Designing a nanobody against an ArsR-type helix-turn-helix protein

How do you grip a surface where arginines, lysine and glutamates surround a short stretch of strand bearing methionine and valine? Charged groups give up water reluctantly, so a binder must compensate those it buries while covering the greasy atoms between them. That is the problem posed by our target, an HTH arsR-type domain-containing protein from Candidatus Liptonbacteria.

The target sequence: MMMGREESSDRSASMPINFRSKLHIALLRHYFANPRAEYFVRDLARTLSFNGTHISRELRLLSRAGVFMSVRRGKEKYYRINKEYPLCQEFRKIVEYTNKSTS

The starting nanobody: QVQLQESGGGLVQTGGSLRLSCKASGRKFRIYEMAWSRQAPGKQREFVASIEFSDGSTYYSGSVKGRFTVSRDNAKETVYLQMNDLKPEDSAVYYCAAAARSPDDEDYSFEYYWGRGTQVTVSS

Folding the sequences together gives this model.
């Protein structure tokens, strides 16, 4: 009779934002500076100087987590911040604080 | 699907007031934002005002700030646009829009829905 090992369940549903990720921080700063903004990935890639495939992947994941929302307009997909995400205000405060501290 | 019904348009003299209403209806939807835009003949549609349903934040174009007020009915999917101190350049078809999704969807995605519009005409 073999005893199975109990494997710990990863609680990966904790924090979708990685504050060590330059891309995550750049996205938050950009969107909180323009709270009604909806952006194409192509425009974000140019504006933030990140690879568009990387931005697209991260925005899709963050949208599934509810940090962002996708907006469909015809054949095109835009993203905007989800103000109903439970930590949205906390993210905004962190981004606003770090923006000011470099002066 | 979300259906939007605007009402309250009409003819008014310069300096007058109008109140527009927009009611959203349909089955199993959640609204995140409702907005007003307008289009005068020969011009592009322009943003007028919006209200976020999450926290009640309001936004206005510079041309209407201080004269127009957007508000919502707390218990209903209805928004209003109070338009005061109307000017001839405010004459346009006013469109209601809503950003909405089905709460049954797993993805956080929404679409914009548009009403048919209501005419506002400001005479001198």
């Amino acid at each position: 009779m073999m005893m199975g090992r109990e494997e710990s369940s990863d609680r990966s549903a904790s924090m979708p934002i990685n504050f060590r990720s330059k891309l995550h921080i750049a996205l938050l700063r950009h969107y909180f500076a323009n709270p009604r903004a909806e952006y194409f990935v192509r425009d974000l890639a140019r504006t933030l100087s990140f690879n568009g495939t990387h931005i697209s992947r991260e925005l899709r994941l963050l949208s599934r987590a509810g940090v962002f929302m996708s907006v469909r307009r015809g054949k095109e997909k835009y993203y905007r911040i989800n103000k109903e995400y439970p930590l949205c205000q906390e993210f905004r405060k962190i981004v606003e604080y770090t923006n000011k501290s470099t002066s | 699907q979300v259906q939007l019904q605007e009402s309250g348009g009409g003819l008014v003299q310069t300096g007058g007031s109008l109140r527009l209403s927009c009611k959203a209806s349909g089955r199993k939807f959640r609204i995140y934002e409702m907005a007003w835009s307008r289009q005068a003949p020969g011009k592009q549609r322009e943003f007028v005002a919006s209200i976020e349903f999450s926290d009640g934040s309001t936004y206005y174009s510079g041309s209407v700030k201080g004269r127009f007020t957007v508000s919502r009915d707390n218990a209903k999917e209805t928004v209003y646009l109070q338009m005061n101190d109307l000017k001839p350049e405010d004459s346009a078809v006013y469109y209601c829009a809503a950003a909405a999704r089905s709460p049954d969807d797993e993805d956080y995605s929404f679409e914009y829905y548009w009403g048919r519009g209501t005419q506002v005409t400001v005479s001198s």

All structures and binding outcomes here are computed predictions, not laboratory measurements. Numbering runs sequentially along each chain, not by an antibody scheme. Substitutions are always in the binder, and each trial is compared with the parent sequence, the best design so far.

Is the S109V/Y112D version a better binder than the starting design? Prediction: no, a poorer one. In the parent's CDR3, Ser109 rests on target Ser70, while Tyr112 hydrogen-bonds to target Glu38 and Arg80 and lies against Glu38, Val71 and Arg73. Aspartate would bring like charge near that glutamate, but the variant cannot be placed reliably, and either substitution could be responsible.

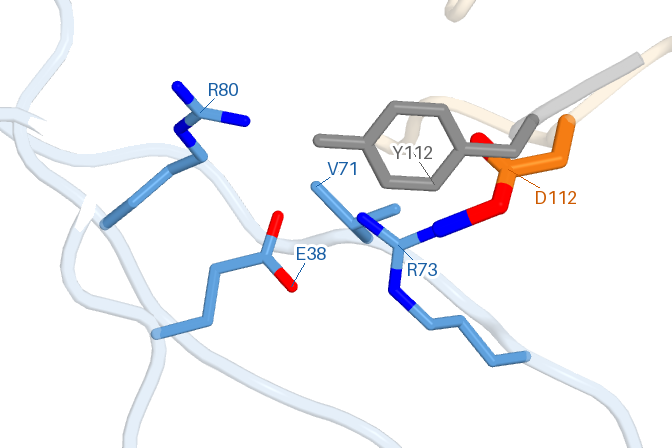
Y112D beside target Glu38, Val71, Arg73 and Arg80, with the old side chain gray, the new one orange and target residues blue. These views use one predicted model apiece and draw its polar contacts as dashes; some don't hold up in repeat predictions, and the text doesn't count them.

Does E52Y/Y108S affect binding? Prediction: it seems to, and binding weakens. Glu52 in CDR2 forms a salt bridge with target Arg80 and touches Lys83. Tyr108 in CDR3 covers target Gly66 and Met69, with backbone hydrogen bonds to Ser63 and Ser70. Losing the charge or the ring might matter, though the new contacts are uncertain.

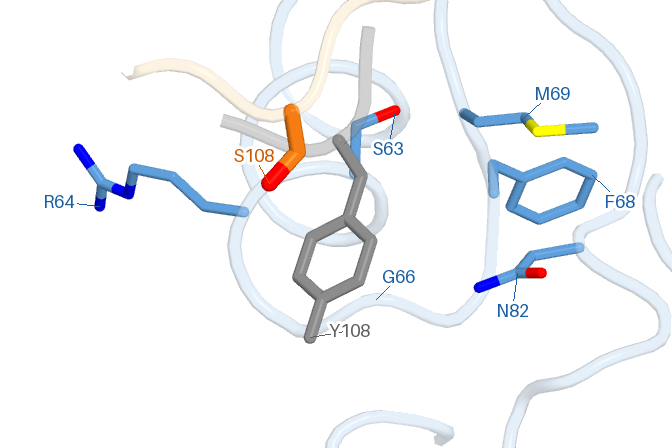
Y108S with target Ser63, Arg64, Gly66, Phe68, Met69 and Asn82.

Does Y32F/E111Q sacrifice binding strength? Prediction: no, strength improves greatly. In CDR1, Tyr32 touches target Met69 and Glu84, whereas phenylalanine keeps only the methionine, a natural partner for a nonpolar ring. In CDR3, Gln111 gives up the salt bridge to target Arg72 and just grazes Val71. Binder Asp107 and Tyr108 gain contacts on the target helix at Ser63 and Arg64, while some strand contacts go. Perhaps the loop seats better, but neither substitution can take sole credit. Both join the parent sequence.

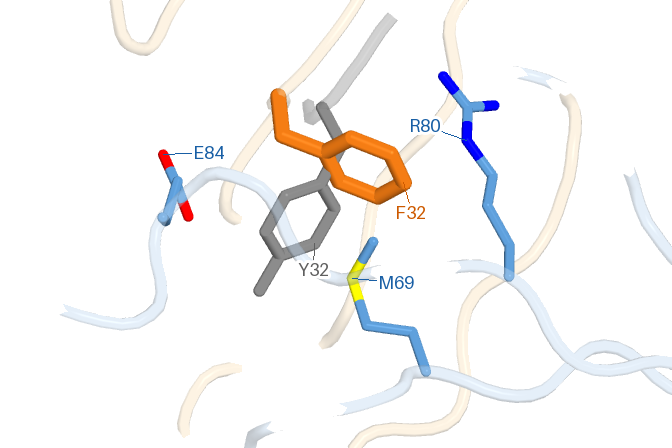
Y32F with target Met69, Arg80 and Glu84.

If we swap in S109V alone, does the binder hold on differently? Prediction: yes, it loses much of its hold. Serine and valine both merely brush target Ser70. Binder Tyr108 loses its packing against target Ser63, while binder Tyr59 and Tyr112 gain contacts with target Pro35 and Val71, respectively. These small shifts do not explain so large a loss.

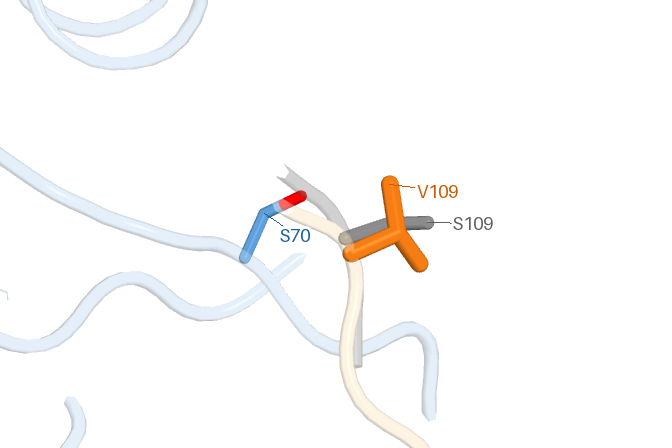
S109V with target Ser70.

Does E52G/F53W improve or worsen binding? Prediction: it worsens it sharply. Glycine drops the contacts with target Arg80 and Lys83, although binder Ser57 gains a hydrogen bond to that lysine. Neither ring at position 53 touches the target steadily. Tryptophan might disturb CDR2 itself, but this trial cannot separate the two substitutions.

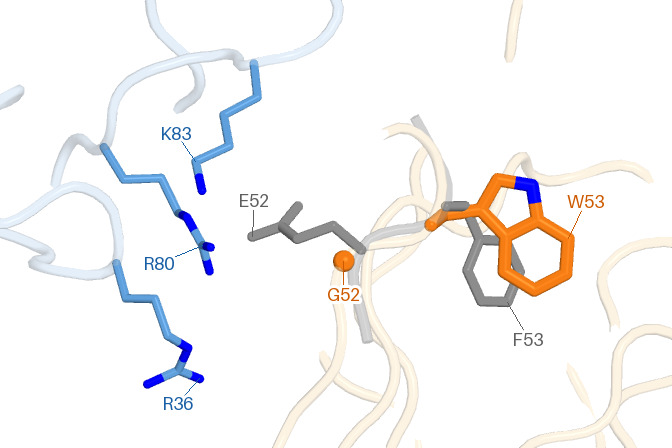
E52G/F53W with target Arg36, Arg80 and Lys83.

How would you describe the impact of E52K? Prediction: strongly negative, most likely. No dependable binding geometry emerges. The parent's glutamate sits by target Arg80 and Lys83, so repulsion of the incoming lysine is a reasonable inference.

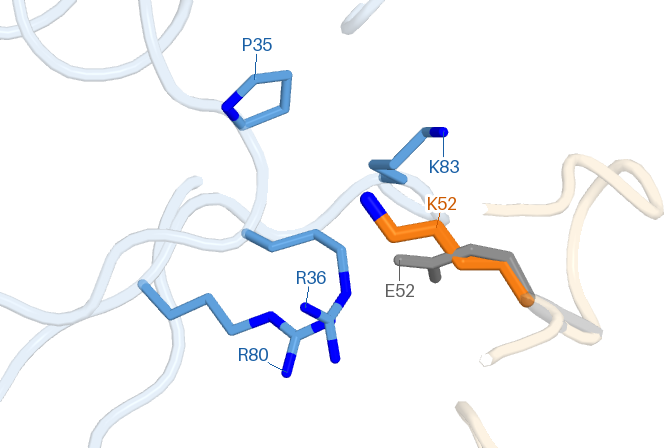
E52K laid onto the parent's pose, with target Pro35, Arg36, Arg80 and Lys83.

Is K28R/S109V a better binder than the parent sequence? Prediction: no, a far poorer one. Lys28 in CDR1 has no lasting target contact, Ser109 only skims target Ser70, and the variant's placement is unclear. S109V was damaging alone, so it may suffice to explain this.

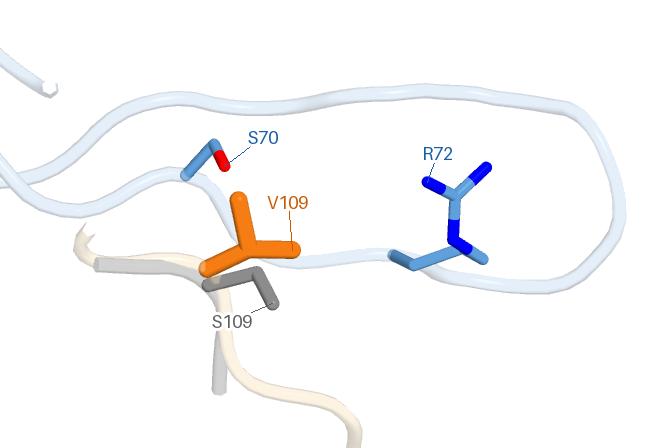
S109V with target Ser70 and Arg72.

Does S50R/E52K change how the binder binds? Prediction: apparently so, and binding weakens severely. In the parent's CDR2, Ser50 hydrogen-bonds to target Arg36 and Glu52 pairs with target Arg80. The new contacts are unresolved, but two positive side chains facing those arginines would probably be repelled.

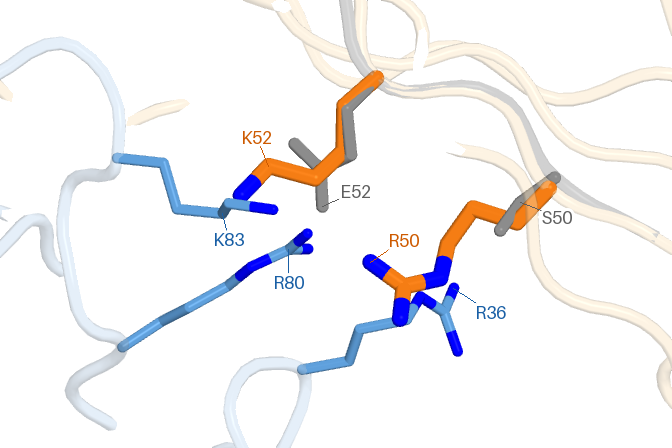
S50R/E52K laid onto the parent's pose, with target Arg36, Arg80 and Lys83.

Does S102D/F110P cost binding strength? Prediction: yes, a great deal. Ser102 in CDR3 has no steady partner, but binder Phe110 nestles among target Met69, Ser70, Val71 and Arg80 and pairs its backbone with Ser70. Proline lacks both the aromatic ring and the backbone NH, making it the likelier culprit, though there is no trustworthy complex to inspect.

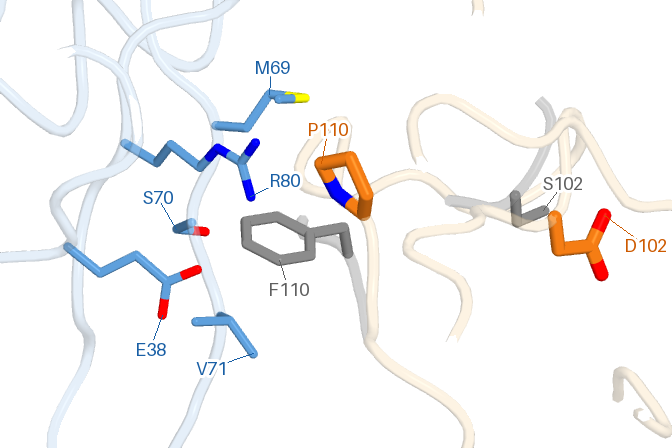
S102D/F110P laid onto the parent's pose, with target Glu38, Met69, Ser70, Val71 and Arg80.

With E33T/S50A, does the binder hold on any differently? Prediction: yes, its hold is far weaker. Glu33 in CDR1 bridges target Arg36 and Arg80, and binder Ser50 also bonds to Arg36. The variant lacks both the charge and that serine hydroxyl, and finds no clear position. Plausibly the arginines are left short of partners.

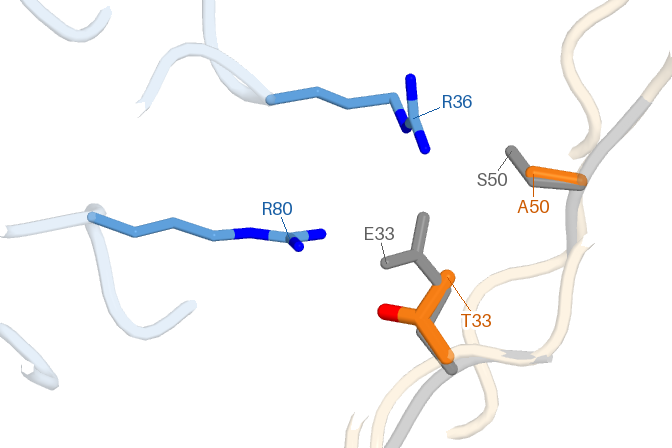
E33T/S50A laid onto the parent's pose, with target Arg36 and Arg80.

Does S54R/Y112K improve or worsen binding? Prediction: it worsens it. In CDR2, Arg54 leans on target Glu84 as serine did. Lys112 forms a salt bridge with target Glu38, replacing tyrosine's packing there and its hydrogen bonds to Glu38 and Arg80. Binder Asp55 also loses its bridge to target Lys83. A new ion pair, it seems, need not repay what is lost.

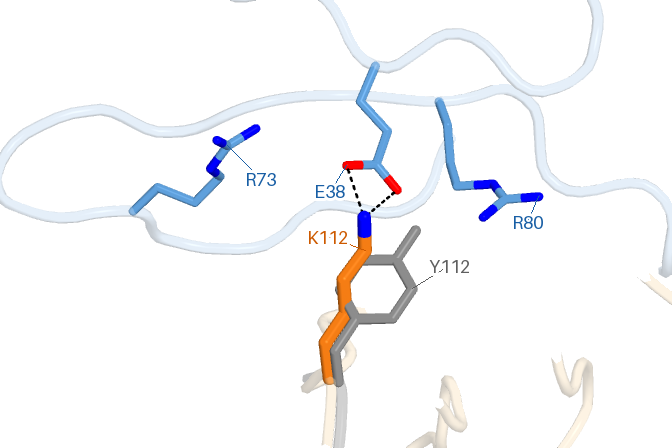
Y112K with target Glu38, Arg73 and Arg80.

What is the impact of S54D/Y112L? Prediction: most likely very negative. Replacing Ser54 puts an acid beside target Glu84, and leucine cannot reproduce tyrosine's hydrogen bonds to target Glu38 and Arg80. Either could hurt, but the modelled complex is too uncertain to show how.

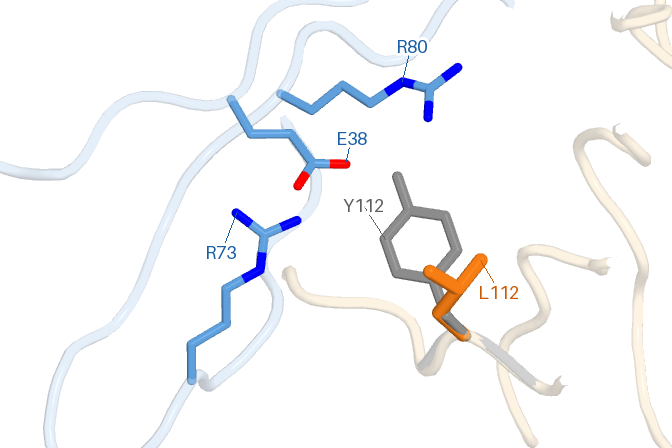
Y112L laid onto the parent's pose, with target Glu38, Arg73 and Arg80.

Is S102D alone a better binder than the parent sequence? Prediction: yes, it is the better binder. Neither serine nor aspartate contacts the target steadily, so direct contacts offer no explanation. Added negative charge may suit this basic site from a distance. The result also points to proline as the problem in S102D/F110P. We carry S102D forward.

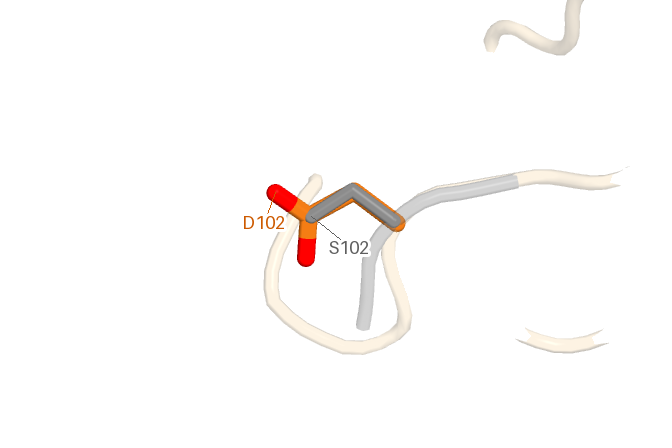
S102D, with no target residue near enough to draw.

Does R30M/F110W affect binding? Prediction: it seems to, and binding falls steeply. Methionine cannot keep the salt bridge from Arg30, in CDR1, to target Glu84. Tryptophan may be too large for the space Phe110 fills among target Met69, Val71 and Arg80. Without a reliable pose or separate trials, the blame stays unassigned.

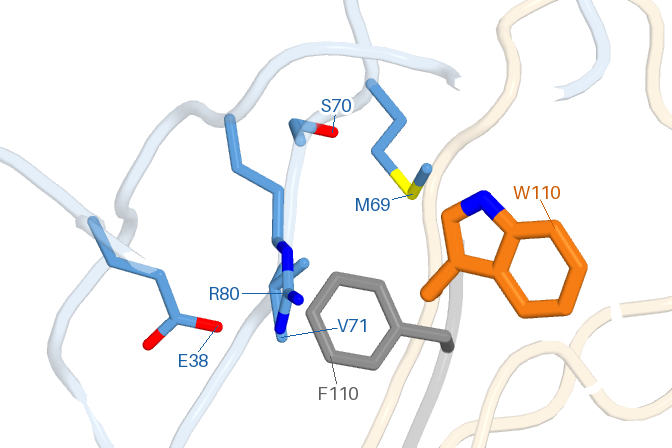
F110W with target Glu38, Met69, Ser70, Val71 and Arg80.

Does D107Y/S109L sacrifice binding strength? Prediction: yes, heavily. Asp107 in CDR3 has a backbone hydrogen bond to target Ser63 and a salt bridge to Arg64. Tyrosine forfeits the charge, while leucine, like valine earlier, adds greasy bulk near target Ser70. Both are suspects, and the variant's contacts remain undetermined.

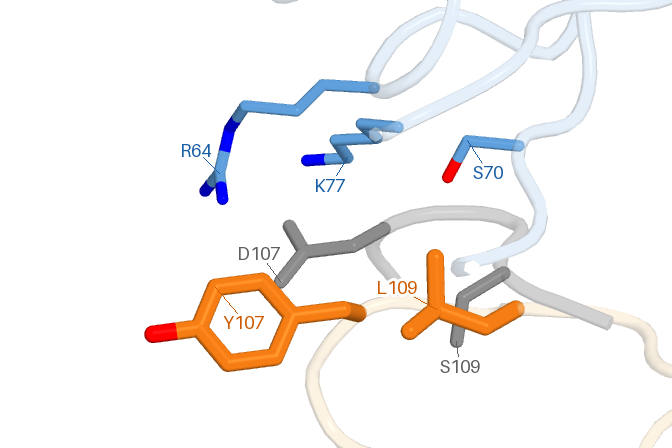
D107Y/S109L laid onto the parent's pose, with target Arg64, Ser70 and Lys77.

If we swap in R30H/E52G, does the hold change? Prediction: yes, the binder holds on better. His30 replaces the salt bridge to target Glu84 with a hydrogen bond and packing, and binder Ser54 gains contact there too. Gly52 gives up bridges to target Arg80 and Lys83, while binder Ser57 again picks up the lysine. Neither substitution is isolated, but Glu52 appears dispensable here, so the earlier E52G/F53W loss may reflect the tryptophan or the different background. Both substitutions are kept.

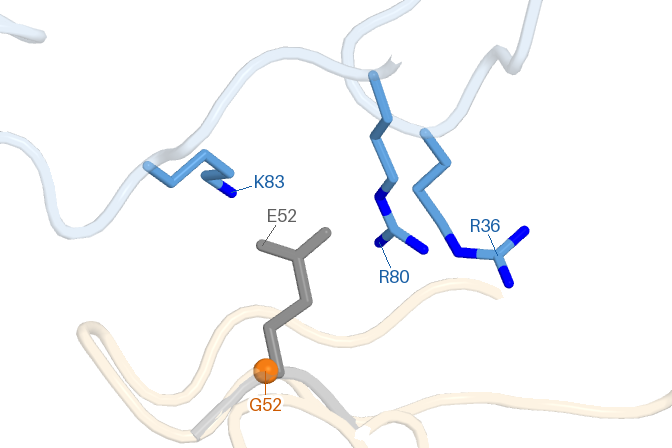
E52G with target Arg36, Arg80 and Lys83.

The best design overall carries R30H/Y32F/E52G/S102D/E111Q and is predicted to bind far better than the start, with a confidently modelled interface.

Its sequence: QVQLQESGGGLVQTGGSLRLSCKASGRKFHIFEMAWSRQAPGKQREFVASIGFSDGSTYYSGSVKGRFTVSRDNAKETVYLQMNDLKPEDSAVYYCAAAARDPDDEDYSFQYYWGRGTQVTVSS

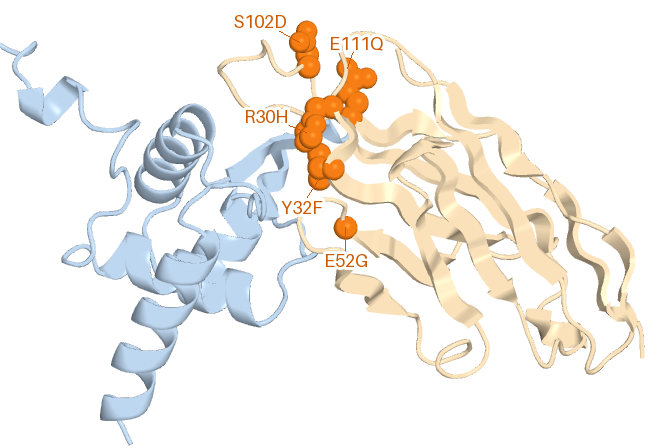
The final complex, with the target pale blue, the binder pale orange and side chains that differ from the start as orange spheres.

So what does this target want? The predictions favor a CDR3 that pairs its backbone with target Ser70 and presents aromatic rings. Binder Tyr108 and Phe110, joined by Phe32, cover target Met69, and binder Tyr112 hydrogen-bonds to target Glu38 and Arg80. Around these rings they favor acidic and polar partners: binder Glu33 for target Arg36 and Arg80, Asp107 for target Arg64, Asp55 and Ser57 for target Lys83, and His30 for target Glu84. Binder Phe47, Ser50 and Tyr59 further enclose target Arg36.

They also favor serine at binder position 109, aspartate at 102 and, alongside their companion substitutions, glycine at 52 and glutamine at 111. They argue against lysine at 52, greasy branched side chains at 109 and proline at 110. Less certainly, since those trials changed two residues at once, they discourage replacing the binder's CDR3 rings or its acids at 33 and 107.